# A nanobody against a DUF2470 domain-containing protein

The site on this DUF2470 domain-containing protein posed a problem of mixed chemistry. A loop rich in proline and glycine lay near nonpolar helix and strand residues, with a glutamate and a lysine close by. A binder had to cover the greasy surface while accommodating both charges and the loop's polar backbone.

Target sequence: MPHIFESDVVAAILRHMNVDHADDNFLIARAFATASDLKITDAVMTDLDGHSGVWQITRAGIPEELRVPWPGGPIDERAAVRREIVALYDVACEKLGIEPRPH

Starting nanobody sequence: QVQLVESGGGSVQAGGSLRLSCAASGSISSLGSKAWFRQAPGKGREGVAVISNGKTYADAVKGRFTISQDNAKNTLYLQMNSLKPEDTAMYYCAASSIKFSLSYGYSEAMIVYWGQGTQVTVSS

Backbone model:
């Protein structure tokens, strides 16, 4: 069973990602979503647990779920969530040829 | 940018051995993960062995395959012993800037650098 974070912790992380780091969601979606002729036009983080982060992505007005496992494996603390998201962001930047911002 | 070039593939009878090599154009010691993946005809590409903090292997190859690296030569190896017909596949050298493991869920999209592949064919 994946670790289940407290609901206020999840809500705070999602708000931070969707308000302050919306561009990161988009980069992660572009790097990790299945390849398609249809362009991703939106990406919002919708959930997370100890095993993965979850985004809803939109292609041609149609939503789909993107679930990405944490690269470091199962986690059970809030600080580890940030570390894993940063890892996904950095790989996304490298794959897309974009210079990552400093952390 | 790191370029990866595989060699050492070929045909072998079941029970035989092969050693795959992967030459890298840059330092492999600085990469978070170095790996071998394989793709059998009609199947998806799957992880075979990964070096990150330690070595992890797909269940199907545990005890038969050994991943290793030589940092001085910038070369990754896969020693494949006791080969079976089901090991027949195109084998790819792969690397990522981040660490991951076959012991947990992973995404192929975590791989940043791919080689072109080398064919391994194991006949009965």

All structures and binding effects described here, however plausible, were computed rather than measured. Residues are numbered sequentially along each chain, without an antibody numbering scheme.

The starting nanobody met the target through CDR3, where every substitution below was made. Binder I98, Y104, S107, A109, M110 and V112 supplied the packing. Binder S97 and Y113 hydrogen-bonded to target E94, and the backbone of binder A109 and I111 did so to target K95. Each mutant was built on the running best, initially this design, and compared with it.

## 1. V112R

V112R sent predicted binding sharply down. Binder V112 had packed against target E94, on a helix. Arginine might seem a natural partner for that glutamate, but the mutant had no reliable binding mode. The long cation may have fitted poorly where a compact valine had been, with target K95 next door. Valine was kept.

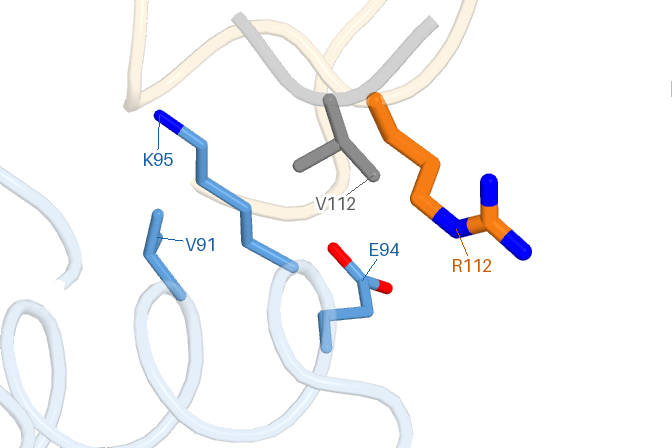
V112R near target V91, E94 and K95, with the old side chain in gray, the new one in orange and target residues in blue. The close-ups each come from a single predicted structure, whose polar contacts are dashed; the description keeps to bonds found in a majority of the models.

## 2. I98Y

When it came to I98Y, modelled binding got much worse. Binder I98 had rested against target P71, A87 and V91, bridging loop and helix, and the tyrosine mutant could not be placed with confidence. A rigid ring with a polar tip was probably too bulky for this nonpolar spot. Isoleucine stayed.

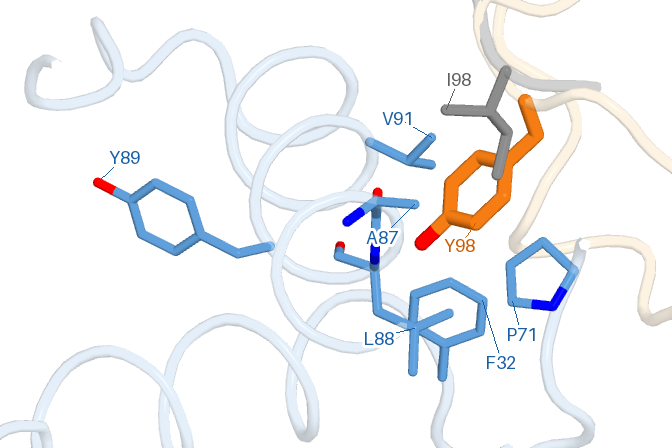
I98Y overlaid on the earlier pose, with target F32, P71, A87, L88, Y89 and V91.

## 3. Y104R

Given Y104R, the nanobody was expected to bind far less well. Binder Y104 had lain on target G73 and P74, whereas arginine made no lasting contact and the pose shifted. Binder S107 and A109 left target F32, with S107 now hydrogen-bonding to the backbone of target W70 and P71. Binder S97 traded its hydrogen bond to target E94 for packing.

Glycine and proline offer a surface well suited to an aromatic ring, and a flexible, charged chain seemed a poor replacement. The substitution was dropped.

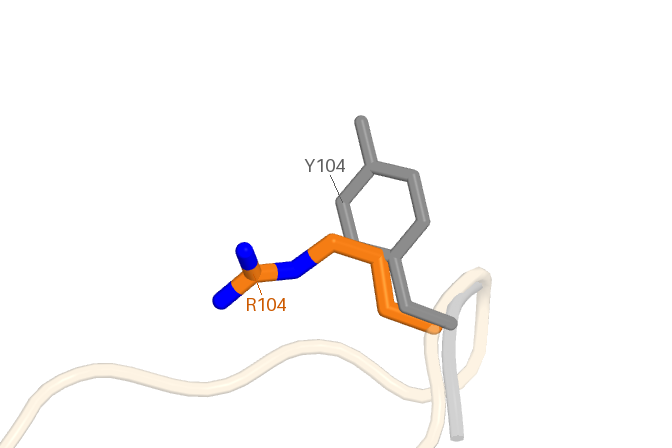
Y104R with the old binder overlaid on the new pose and no target residue near enough to draw.

## 4. S107H

Relative to the running best, S107H strengthened the predicted association. Binder S107 had packed only on target F32. Histidine kept that contact and also reached P69 on a target strand, so its ring probably covered nonpolar surface that serine was too short to span. This mutant became the running best.

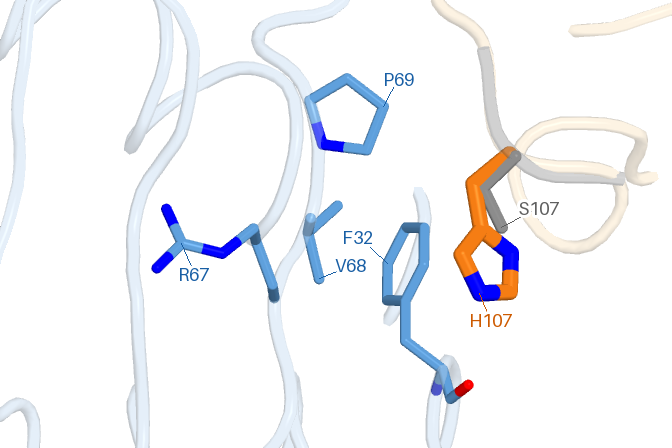
S107H with target F32, R67, V68 and P69.

## 5. Y104N

Predicted affinity for the Y104N mutant fell steeply. In the new running best, binder Y104 packed along target G72, G73 and P74 and hydrogen-bonded to the G72 backbone. With asparagine, no convincing complex emerged. An amide can form hydrogen bonds, but it presumably lacked the reach and broad face that tyrosine brought to this loop. Tyrosine was retained.

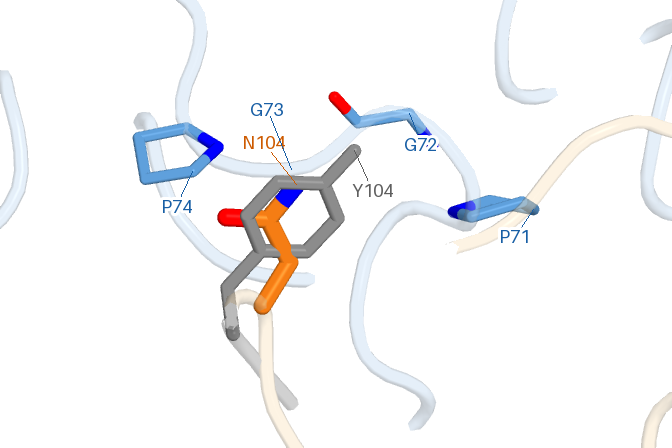
Y104N overlaid on the earlier pose, with target P71, G72, G73 and P74.

## 6. V112R

V112R, this time alongside H107, took computed binding a long way down. Binder V112 had been packing on both target E94 and K95, and arginine again left the pose uncertain. Charged residues have nonpolar stems, and valine may have been resting on these, whereas arginine would bring a positive charge close to the lysine. The running best was unchanged.

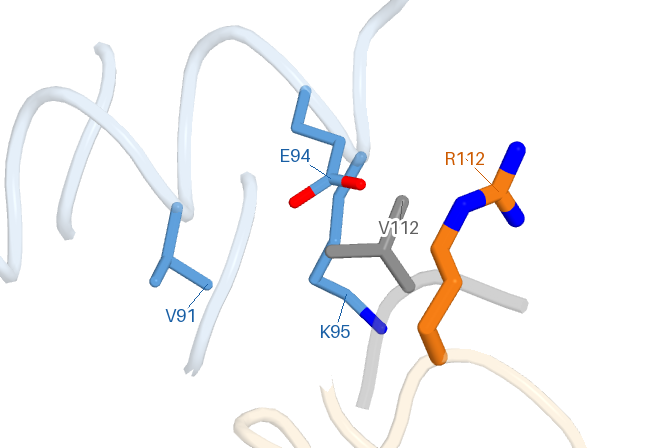
V112R in the H107 background, with target V91, E94 and K95.

## 7. Y106R

With Y106R, predicted binding to the target got much worse. Binder Y106 had only grazed target P69, yet the mutant had no dependable pose. So light a contact did not explain the loss, though the tyrosine may have helped shape CDR3. It was left in place.

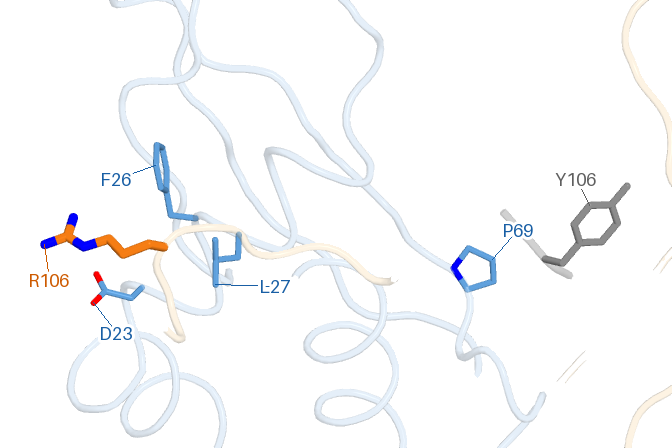
Y106R overlaid on the earlier pose, with target D23, F26, L27 and P69.

## 8. Y104H

A nanobody carrying Y104H was predicted to bind less well. Histidine kept tyrosine's contact with target P74 but lost the packing on G72 and G73 and the hydrogen bond to G72. It instead packed on target H51 and hydrogen-bonded to its side chain and backbone, while binder F100 gained packing on target P71. These new contacts apparently did not make up for leaving the glycines, and the mutant was set aside.

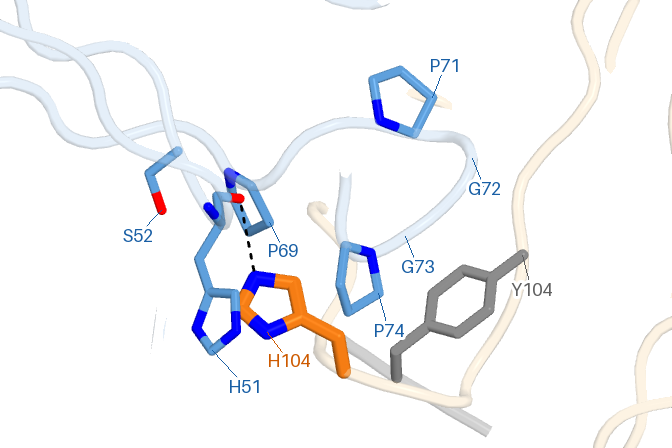
Y104H with target H51, S52, P69 and P71 through P74.

## 9. S96D

Compared with the running best, S96D greatly weakened the modelled association. Binder S96 had just brushed target V91, and the aspartate mutant settled into no clear binding mode. The old contact explained little, but a carboxylate beside a nonpolar valine and near target E94 could have been costly. Serine stayed.

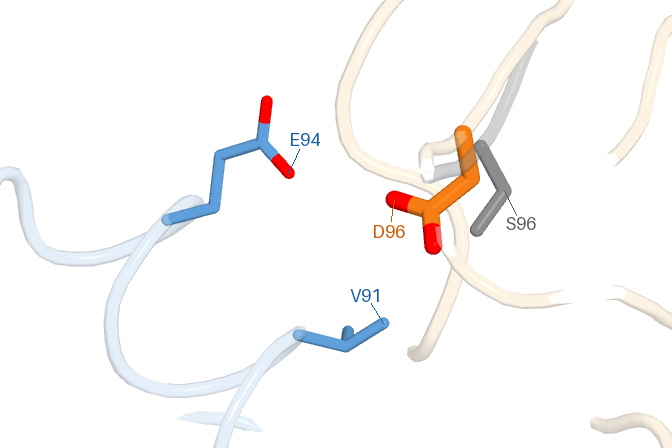
S96D overlaid on the earlier pose, with target V91 and E94.

## 10. A109S

Predicted affinity for the A109S mutant went down. Binder A109 had packed on target F32 and hydrogen-bonded through its backbone to K95. Serine preserved both interactions and added a hydrogen bond to the backbone of target A31, so no lost contact accounted for the result. The hydroxyl may have crowded the helix, or cost more to strip of water than its bond repaid. It was not carried forward.

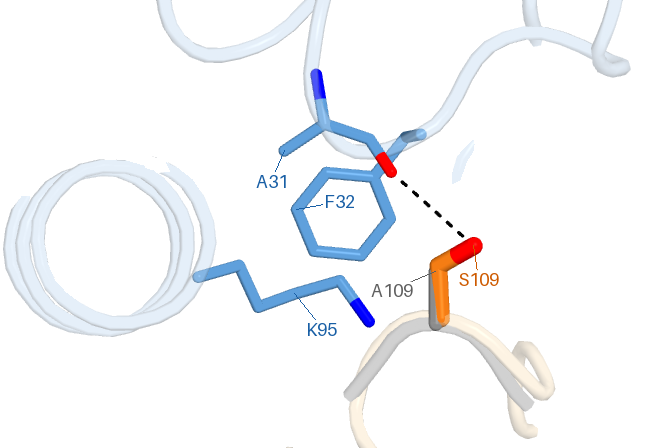
A109S with target A31, F32 and K95.

## 11. G105R

G105R lowered expected binding severely. Binder G105 had lain lightly against target P69 and W70. With arginine the pose moved, and the new side chain merely skimmed target S7. Binder Y104 lost its packing on target P74, and binder H107 came away from F32 and P69. Glycine may have allowed a close approach or a backbone turn that these neighbors needed, and it was kept.

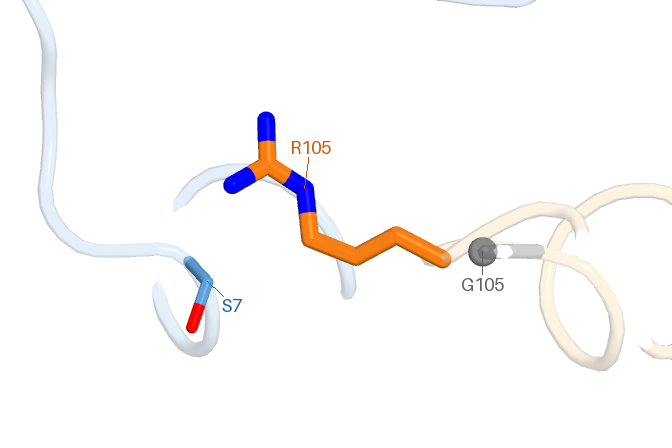
G105R with the old binder overlaid on the new pose, near target S7.

## 12. S97E

As for S97E, computed binding became far worse. Binder S97 had hydrogen-bonded to target E94, and the mutant yielded no trustworthy complex. Replacing a small hydrogen-bond donor with a longer, acidic side chain likely set one negative charge against another. The substitution was discarded.

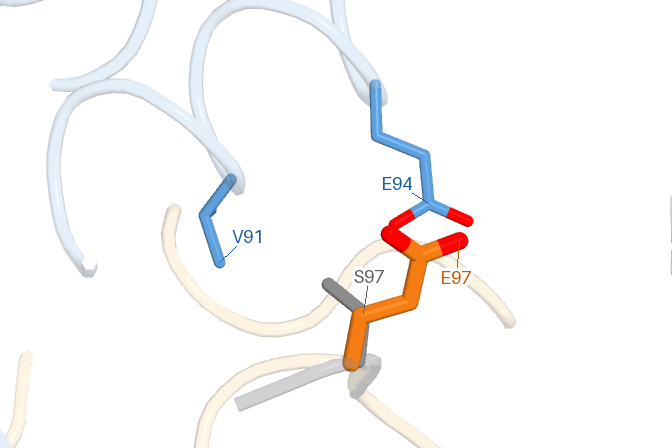
S97E overlaid on the earlier pose, with target V91 and E94.

## 13. A109G

Given A109G, the nanobody was predicted to bind better. Glycine gave up alanine's packing on target F32 but kept the backbone hydrogen bond to K95. Binder H107 gained packing on target V68. Meanwhile, binder I98 lost contact with target A87, binder M110 left target P69, and the backbone of binder I111 no longer bonded to target K95.

The contacts alone did not explain the gain. Removing the methyl group may have let CDR3 settle more comfortably, which would also fit the poorer result with the larger serine. This mutant, carrying H107 and G109, became the running best.

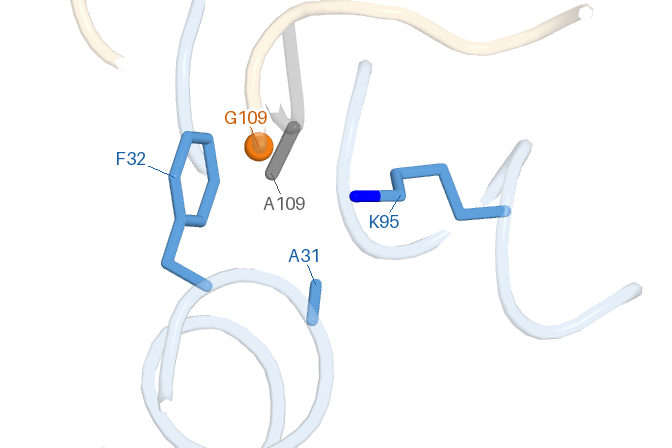
A109G with target A31, F32 and K95.

## 14. G109I

Relative to the running best, G109I drastically weakened the predicted association. Binder G109 had engaged target K95 through its backbone alone, and isoleucine left no credible pose. Together with the alanine and serine results, this suggested that the position had little room for a side chain, even a nonpolar one. Glycine remained.

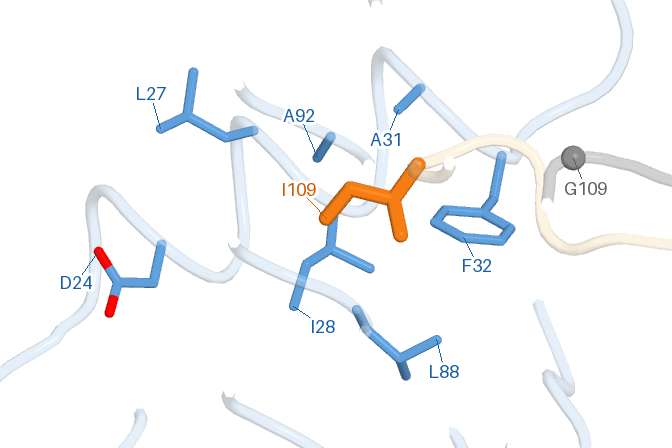
G109I overlaid on the earlier pose, with target D24, L27, I28, A31, F32, L88 and A92.

## 15. F100Y

Predicted affinity for the F100Y mutant dropped sharply. Binder F100 had made only glancing contact with target P71, yet adding a hydroxyl left the binding mode unresolved. The contacts offered no clear reason for so large an effect. Phenylalanine was retained.

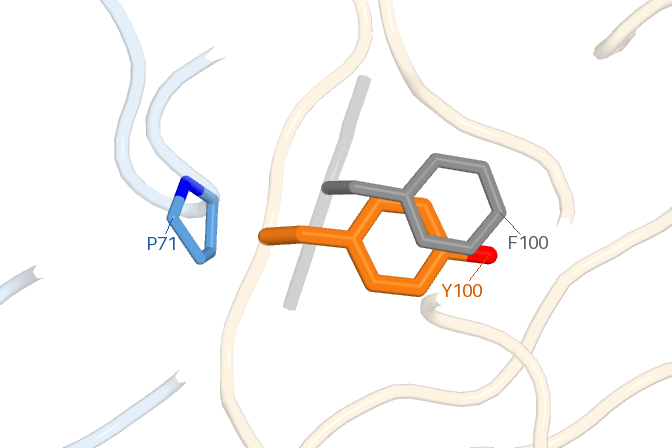
F100Y with target P71.

## 16. M110E

M110E brought modelled binding down heavily. Binder M110 had packed on target F32 and P71, and the glutamate mutant could not be positioned reliably. Methionine's flexible, nonpolar chain suited those rings, whereas a carboxylate would probably have been shielded from water without a compensating partner. Methionine stayed.

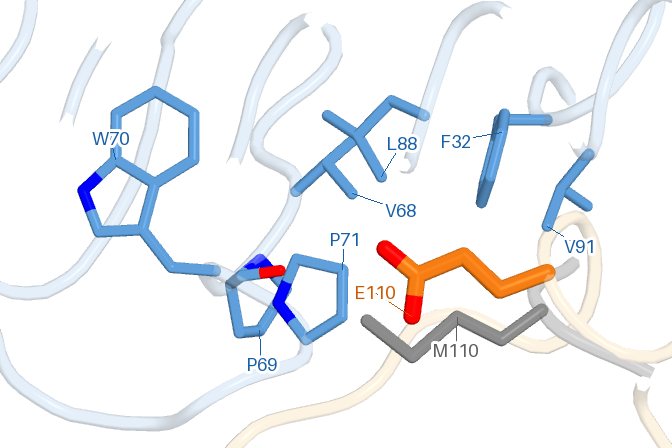
M110E overlaid on the earlier pose, with target F32, V68, P69, W70, P71, L88 and V91.

## 17. Y104S

When it came to Y104S, predicted binding got worse. Serine only brushed target G73 and P74, losing tyrosine's packing along the loop and its hydrogen bond to the G72 backbone. A hydroxyl without the ring apparently could not do the same job. The contacts did not show why serine was less damaging than asparagine or arginine. The running best stood.

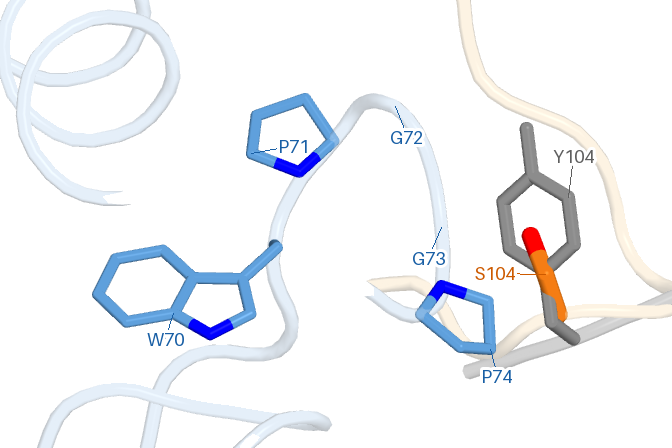
Y104S with target W70, P71, G72, G73 and P74.

## The resulting design

The best design overall carried S107H and A109G. It had a confidently modelled interface and was predicted to bind far better than the starting nanobody.

Final sequence: QVQLVESGGGSVQAGGSLRLSCAASGSISSLGSKAWFRQAPGKGREGVAVISNGKTYADAVKGRFTISQDNAKNTLYLQMNSLKPEDTAMYYCAASSIKFSLSYGYHEGMIVYWGQGTQVTVSS

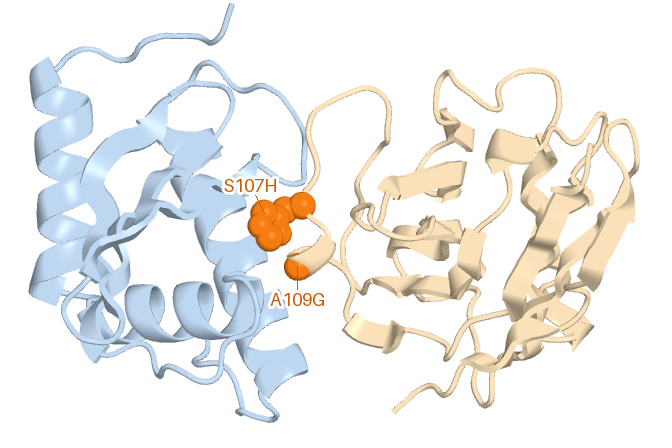
The final complex, with the target in pale blue, the binder in pale orange and side chains that differ from the start as orange spheres.

## What the target wanted from a binder

The predictions favored rings and nonpolar side chains over the target's hydrophobic surface. Binder H107 covered target F32, V68 and P69, binder M110 packed on F32 and P71, and the aliphatic binder I98 bridged P71 and V91. At binder position 104, tyrosine outperformed every replacement tried, combining packing on target G72 through P74 with a hydrogen bond to the loop's backbone.

Around target E94 and K95, the models favored neutral partners. These were a small donor at binder S97, a compact nonpolar residue at V112, and glycine at 109, bonding through its backbone. Binder Y113 also hydrogen-bonded to E94, though it was never varied.

The predictions argued against added bulk at binder positions 98, 105 and 109, and against new charges, since every arginine, aspartate or glutamate introduced was strongly disfavored. They also favored keeping binder S96, F100 and Y106, which scarcely touched the target but did not tolerate the substitutions tried.